Client: The target is a DUF3861 domain-containing protein, with this sequence: MRREMMPSYSIIVTPHTPDQVPFRFEVRTHDDLKEIIGKVSAKGWFDEEETKAFCVGLKLFSGVMLKHRQHSLFAEFLAPFGAFMKTLKTWS

The starting minibinder is: SEEERELEREVRELEQEAIALEIRDFFGSPHLLEDAEELIEEARRILAKVAAAPPGEAAEEMRRRAERALALALETKEEAEERERRRRQ

This is the structural model for those sequences.
């Protein structure tokens, strides 16, 4: 009856700088990154690469913050971030 | 007191959950309606505890914070219900 599968992503950062090596990490989420990118792309605010960076960054950051929302690091930031996300949702 | 510290913790957690719900709503996360309904129940429970607490500035602040969380959860529930109604079609 219940479904428990969570989509996951591998994020690989490949520097083009000599002497630097690629690194990777895993992200587990039910959220569809392509769907989020499409939503923000439709706003017309940023170019294609900026939109991808904005959405992936937004999802990665918010995921960690929400998992650790009781951490004092976020004590003053969670509320204004929530207000920012509401603005993103409603801004044409 | 210990009771007052525990209530403050409950209010803080309620606030955090309401904001988390709002953020997840942006991403279209699953189970938003269920989560909103649970948060509404929790907010009302906490408001009753705050109403029973000794009066004062701290109790008033906790009440205002919990009411704000309730309002946010109700807003999310309304939006989720509308989305569900449209999706059933």
């Amino acid at each position: 009856m219940r479904r428990e599968m969570m989509p996951s992503y591998s994020i690989i950062v490949t520097p083009h700088t000599p002497d630097q090596v690629p690194f990777r990490f895993e992200v587990r989420t039910h959220d569809d990154l392509k769907e989020i990118i499409g939503k923000v792309s439709a706003k017309g605010w940023f170019d294609e690469e900026e939109t991808k960076a904005f959405c992936v960054g937004l999802k990665l950051f918010s995921g960690v913050m929400l998992k650790h929302r009781q951490h004092s690091l976020f004590a003053e930031f969670l509320a204004p971030f929530g207000a920012f996300m509401k603005t993103l949702k409603t801004w044409s | 007191s210990e009771e007052e510290r525990e209530l403050e913790r409950e209010v803080r957690e309620l606030e955090q959950e309401a904001i988390a719900l709002e953020i997840r709503d942006f991403f279209g996360s699953p189970h938003l309606l269920e989560d909103a309904e649970e948060l509404i129940e929790e907010a009302r429970r906490i408001l009753a505890k705050v109403a029973a607490a000794p009066p004062g500035e701290a109790a008033e602040e906790m009440r205002r914070r919990a009411e704000r969380a309730l309002a946010l959860a109700l807003e999310t529930k309304e939006e989720a219900e509308e989305r569900e109604r449209r999706r059933r079609q």

Consultant: All structures and binding effects here are computed predictions, not laboratory measurements.

Client: Does F27->W/S29->Y in the binder impair binding to the target?

Consultant: No; predicted binding is left intact, and the starting design remains the parent sequence. W27 keeps the phenylalanine's contacts with target D31, I36, L58, K59 and M85, but not S62. Y29 gives up the serine's hydrogen bond to target D31 and only grazes target H30.

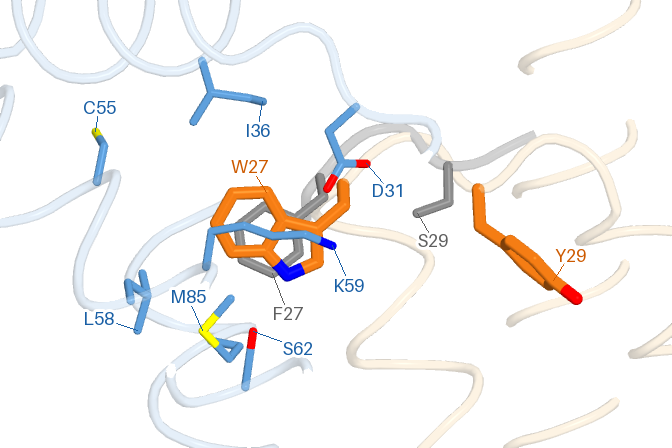
F27->W/S29->Y with target D31, I36, K59 and M85, showing old side chains in gray, new ones in orange and target residues in blue. In every panel, a dashed line is a polar contact in that particular model; only those that persist from model to model count as bonds in the text.

Client: Is the F27->Y/L74->E variant a weaker or stronger partner?

Consultant: Stronger, the predictions suggest, so it becomes the parent sequence. Y27 occupies the phenylalanine's site and adds hydrogen bonds to target S62 and the backbone of target L58. Binder position 74 has no steady target contact before or after. The new hydroxyl is therefore the likelier cause, though the mutations are not separated.

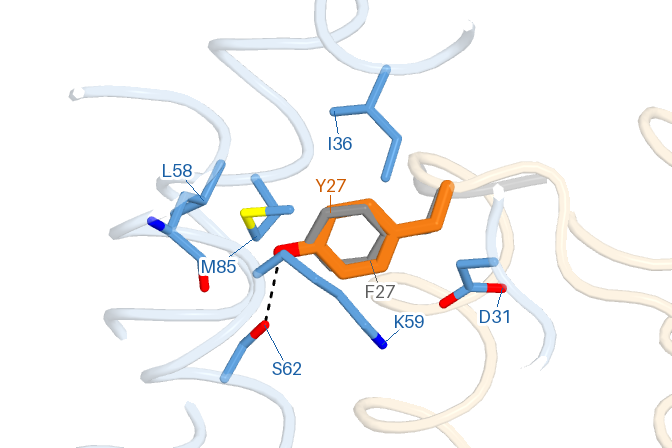
F27->Y among target D31, I36, L58, K59, S62 and M85.

Client: Is the I19->K/Y27->F version a better binder than the parent sequence?

Consultant: No, it is predicted to be poorer and is dropped. Returning to F27 removes both tyrosine hydrogen bonds. K19 still lies against target L78 and A79, but brings a charge to a nonpolar patch. Either change could be costly.

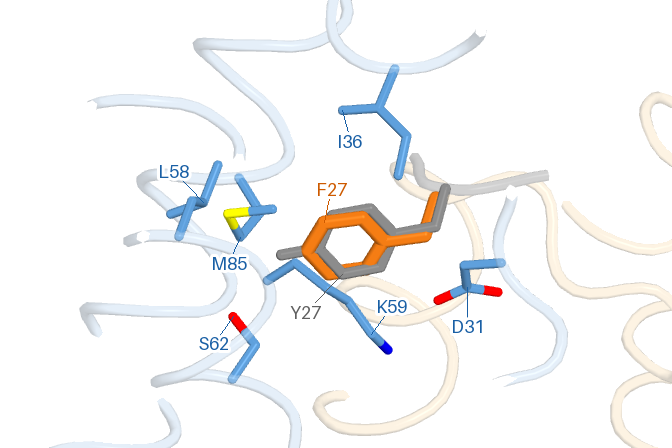
Y27->F beside target L58, K59 and S62.

Client: Is binding better after F26->I/E75->L, or not?

Consultant: Not better; it is computed to be worse. F26 touches target K39, M85, L88 and K89, and its backbone hydrogen-bonds to K39. The smaller I26 loses K39 and L88 while picking up target K86. L75 cannot keep the glutamate's salt bridge to K86, although binder E22 forms one instead. Binder D25 also loses its bridge to target K89.

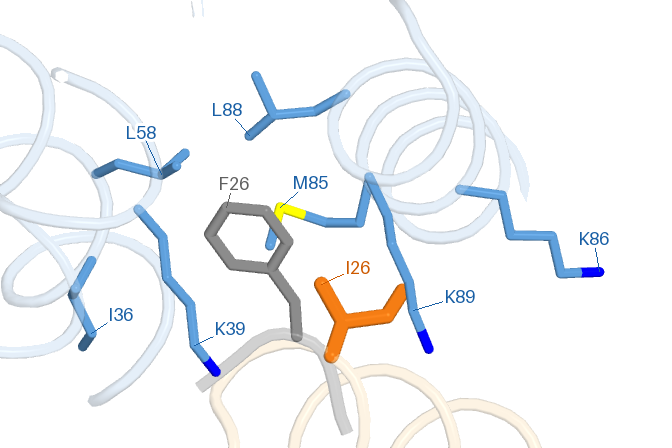
F26->I with target K39, M85, K86, L88 and K89.

Client: If R24->Y/Y27->E were made, would binding suffer?

Consultant: Yes, modelled binding would suffer. E27 forms a salt bridge with target K59 and still hydrogen-bonds to target S62, but loses target M85 and the L58 backbone. It also sits near the negative target D31. Repulsion and the missing ring may outweigh both the bridge and Y24's closer contact with target L66.

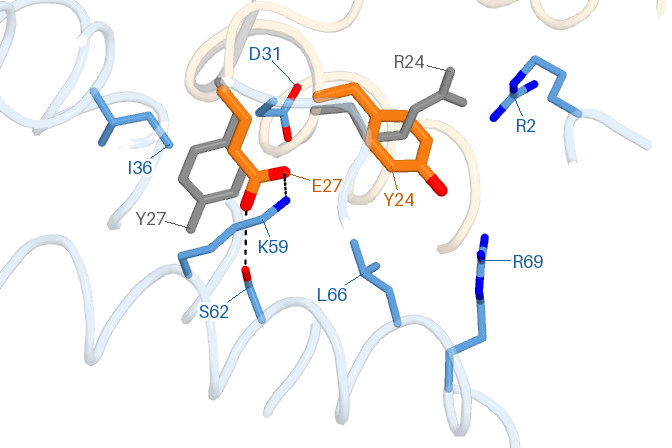
R24->Y/Y27->E with target D31, K59, S62 and L66.

Client: Does E13->S/D25->N impair binding?

Consultant: No; binding is expected to stay about the same, and the parent sequence stands. S13 loses a marginal contact with target Q70, while neutral N25 gives up the salt bridge to target K89. That bridge seems dispensable here, perhaps because binder E79 can also pair with this lysine.

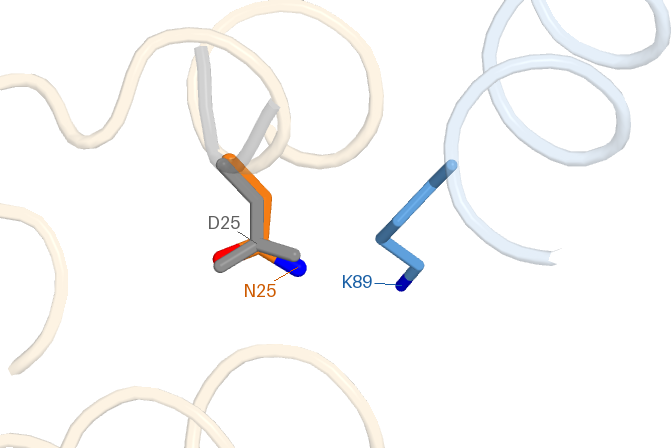
D25->N beside target K89.

Client: Is the A20->G/F26->R variant a weaker or stronger partner?

Consultant: Far weaker, by prediction. The variant cannot be placed reliably on the target, so its contacts are unknown. In the parent sequence, A20 rests on target R69 and F26 on a patch including target M85 and L88. Glycine may loosen the binder's first helix, and arginine would bring positive charge near target K39 and K89.

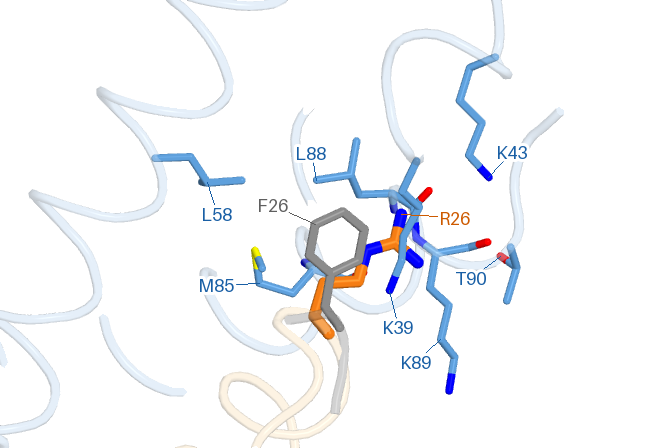
F26->R, laid onto the parent sequence's pose, with target K39, M85, L88 and K89.

Client: Does the S29->R/H31->Y version bind better than the parent sequence?

Consultant: No, it is a poorer binder in the predictions. In the loop after the first helix, R29 trades the serine's hydrogen bond to target D31 for a position near the like-charged target R3. Y31 gains packing and a hydrogen bond to the backbone at target R2, where histidine has no steady contact, but this apparently does not compensate.

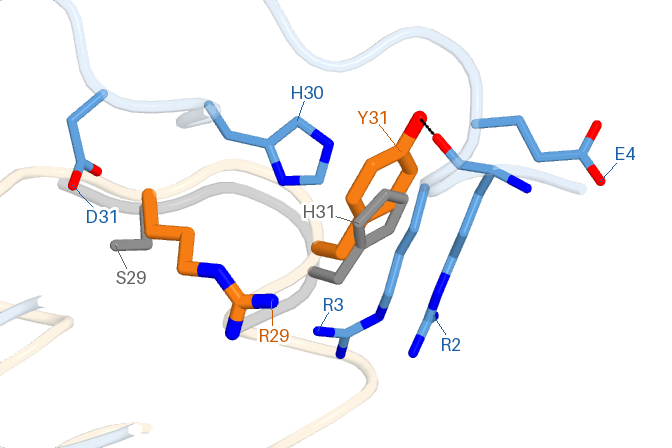
S29->R/H31->Y with target R2, R3 and D31.

Client: Is binding better after A20->F/D35->N, or not?

Consultant: No, predicted binding is worse. F20 extends beyond alanine's contact with target R69 to reach target L66 and L78. Binder position 35, in the second helix, has no steady target contact either way. The contacts don't explain the loss; touching more of the target is no guarantee of improvement.

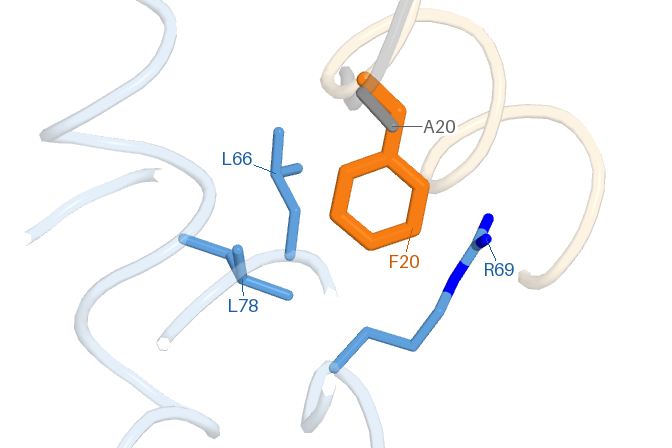
A20->F against target L66, R69 and L78.

Client: If Y27->I/H31->F were made, would binding suffer?

Consultant: Yes, it is expected to suffer. I27 touches target I36 and S62 and makes a backbone hydrogen bond to target K59, but lacks the tyrosine's hydrogen bonds and its contacts with target D31 and M85. A short, branched side chain probably fills this site poorly. F31 gains target R3, while binder S29 and E75 lose their polar links to the target.

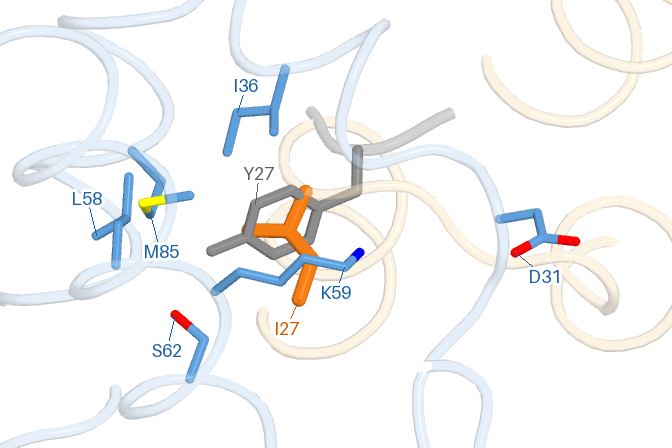
Y27->I among target D31, I36, K59, S62 and M85.

Client: Does I23->V/F26->W impair binding?

Consultant: Yes, computed binding is impaired. V23 keeps target L66, F81 and M85 but no longer reaches G82. The larger W26 adds target I36, V40 and L58, while neighbouring binder Y27 loses target M85. Valine may leave a gap, or tryptophan may disturb its neighbour; this round cannot distinguish the two.

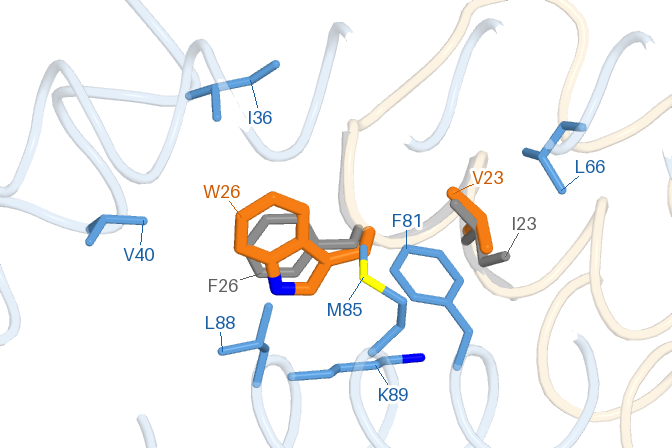
I23->V/F26->W with target I36, V40, L66, F81 and M85.

Client: Is the Q16->L/D25->N variant a weaker or stronger partner?

Consultant: Apparently neither, as modelled, so it is not carried forward. L16 loses glutamine's hydrogen bond to target Q70, but keeps target L78 and adds R69. Binder R12 gains a hydrogen bond to the backbone of target A75. N25 again gives up the bridge to target K89 without evident net cost.

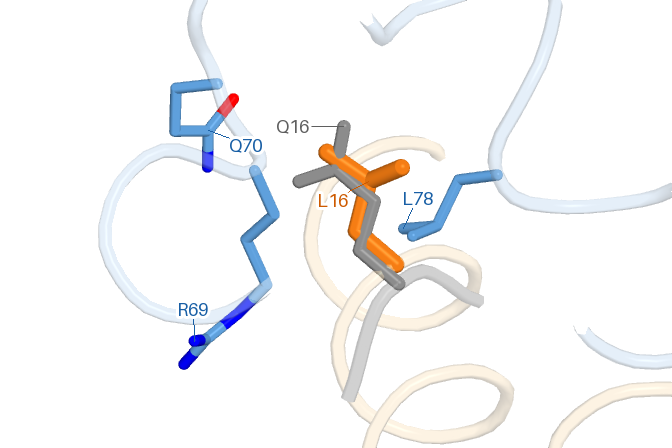
Q16->L beside target R69, Q70 and L78.

Client: Is the F26->I/H31->E version a better binder than the parent sequence?

Consultant: No, it is predicted to be poorer. This time I26 keeps target L88 and its backbone hydrogen bond to target K39, and trades packing against K39 for target I36. E31 hydrogen-bonds to target H30, while binder S29 loses its bond to target D31. Both I26 variants fare worse, hinting that the ring matters, though each carries another mutation.

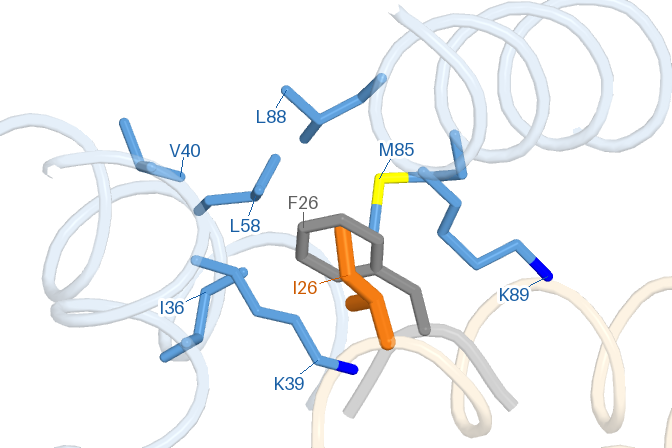
F26->I with target I36, K39, M85, L88 and K89.

Client: Is binding better after Q16->N/G28->M, or not?

Consultant: Not better; the prediction is about unchanged, and the parent sequence stays. The shorter N16 keeps target L78 but loses the hydrogen bond to target Q70. In the loop, M28 lies against target E35 and K39, where glycine makes hardly any contact. Binder E75 loses its bridge to target K86. The gains and losses may cancel, or each may be minor.

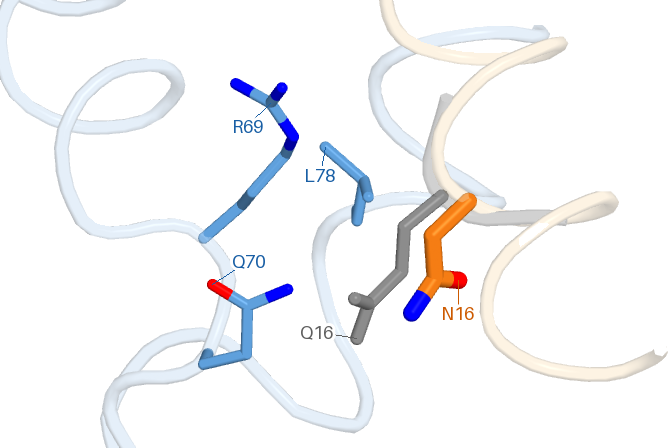
Q16->N beside target R69, Q70 and L78.

Client: If E13->R/E17->D were made, would binding suffer?

Consultant: No, predicted binding would actually improve, and both mutations enter the parent sequence. R13 settles against target Q70, which glutamate only brushes, and the shorter D17 preserves the salt bridge to target R69. Binder Q16 gains packing with target R69 and Q70, and binder E22 with target G82. The first helix may seat more snugly, but neither mutation can be credited alone.

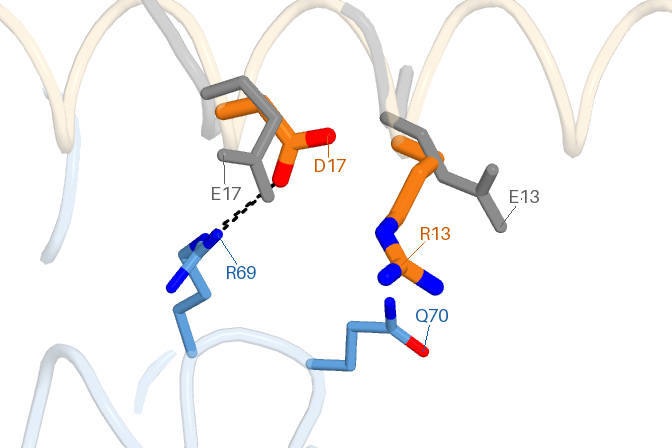
E13->R/E17->D with target R69 and Q70.

Client: Does D25->R/S29->P impair binding?

Consultant: Yes, modelled binding is severely impaired. R25 loses the salt bridge to target K89, P29 loses the hydrogen bond to target D31, and binder E75's bridge to target K86 also goes. Earlier rounds tolerate each of these losses, so the cause may be their combination, the charge reversal near a lysine, or proline's constraint on the loop.

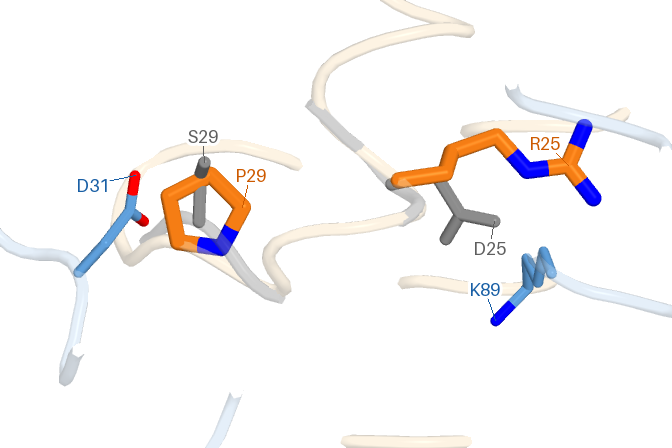
D25->R/S29->P with target D31 and K89.

Client: Is the I19->V/S29->R variant a weaker or stronger partner?

Consultant: Much weaker, according to the predictions. The smaller V19 holds target L78 but loses A79, and R29 only skims target D31 instead of hydrogen-bonding to it. Binder E22 also comes away from target G82. Thinner packing and a looser loop are plausible causes, though the contacts hardly explain so large a drop.

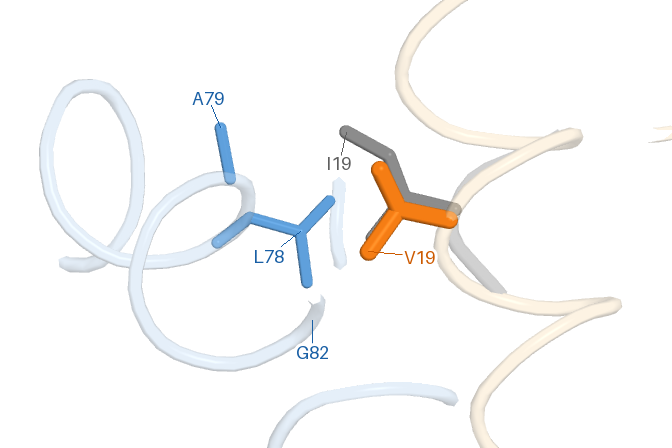
I19->V beside target L78, A79 and G82.

Client: Is the E22->Q/E79->S version a better binder than the parent sequence?

Consultant: Yes, it is predicted to be the better binder, and both mutations are kept. Q22 rests on target G82 just as glutamate does. S79, in the third helix, replaces a salt bridge to target K89 with a hydrogen bond. The contacts offer no clear reason for the gain, though neutral side chains may shed water more easily at the interface.

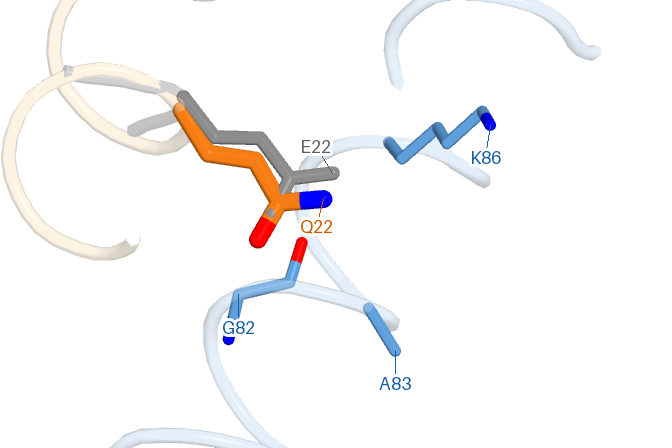
E22->Q beside target G82, A83 and K86.

Client: Which design is best overall?

Consultant: The one carrying E13->R/E17->D/E22->Q/F27->Y/L74->E/E79->S. It is predicted to bind far better than the start, with a confidently modelled interface. Its sequence is: SEEERELEREVRRLEQDAIALQIRDFYGSPHLLEDAEELIEEARRILAKVAAAPPGEAAEEMRRRAERALALAEETKESAEERERRRRQ

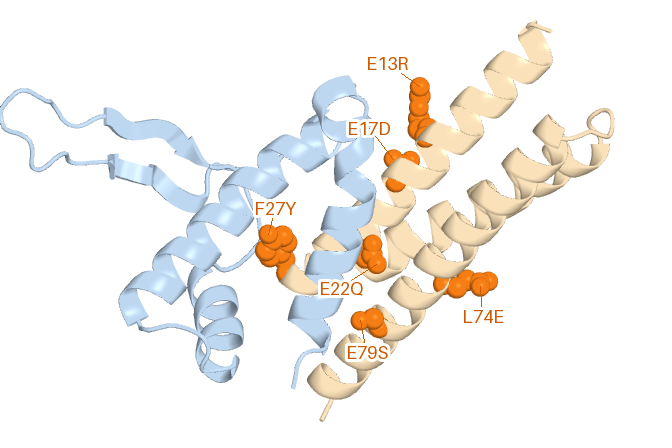
The whole final complex, with the target in pale blue, the binder in pale orange and side chains that differ from the start as orange spheres.

Client: What does this target want from a binder?

Consultant: Since the mutations come in pairs, single-position preferences are inferences. The predictions favor a first helix with a nonpolar centre: I19 against target L78 and A79, I23 against target L66, F81, G82 and M85, and F26 against target M85 and L88, with a small alanine at binder position 20. At position 27 they favor an aromatic ring, especially tyrosine, which can hydrogen-bond to target S62 and the L58 backbone.

Around that centre, they favor polar partners: R13 by target Q70, D17 by target R69, Q22 by target G82, S29 by target D31, and E75 and S79 by target K86 and K89. Binder position 16 tolerates leucine or asparagine, and position 25 tolerates asparagine.

The predictions argue against variants that replace F26, remove the ring at 27, shrink I19 or I23, or put glycine or phenylalanine at 20. They also disfavor those with proline at 29, or with positive charge at binder positions 19, 25, 26 or 29.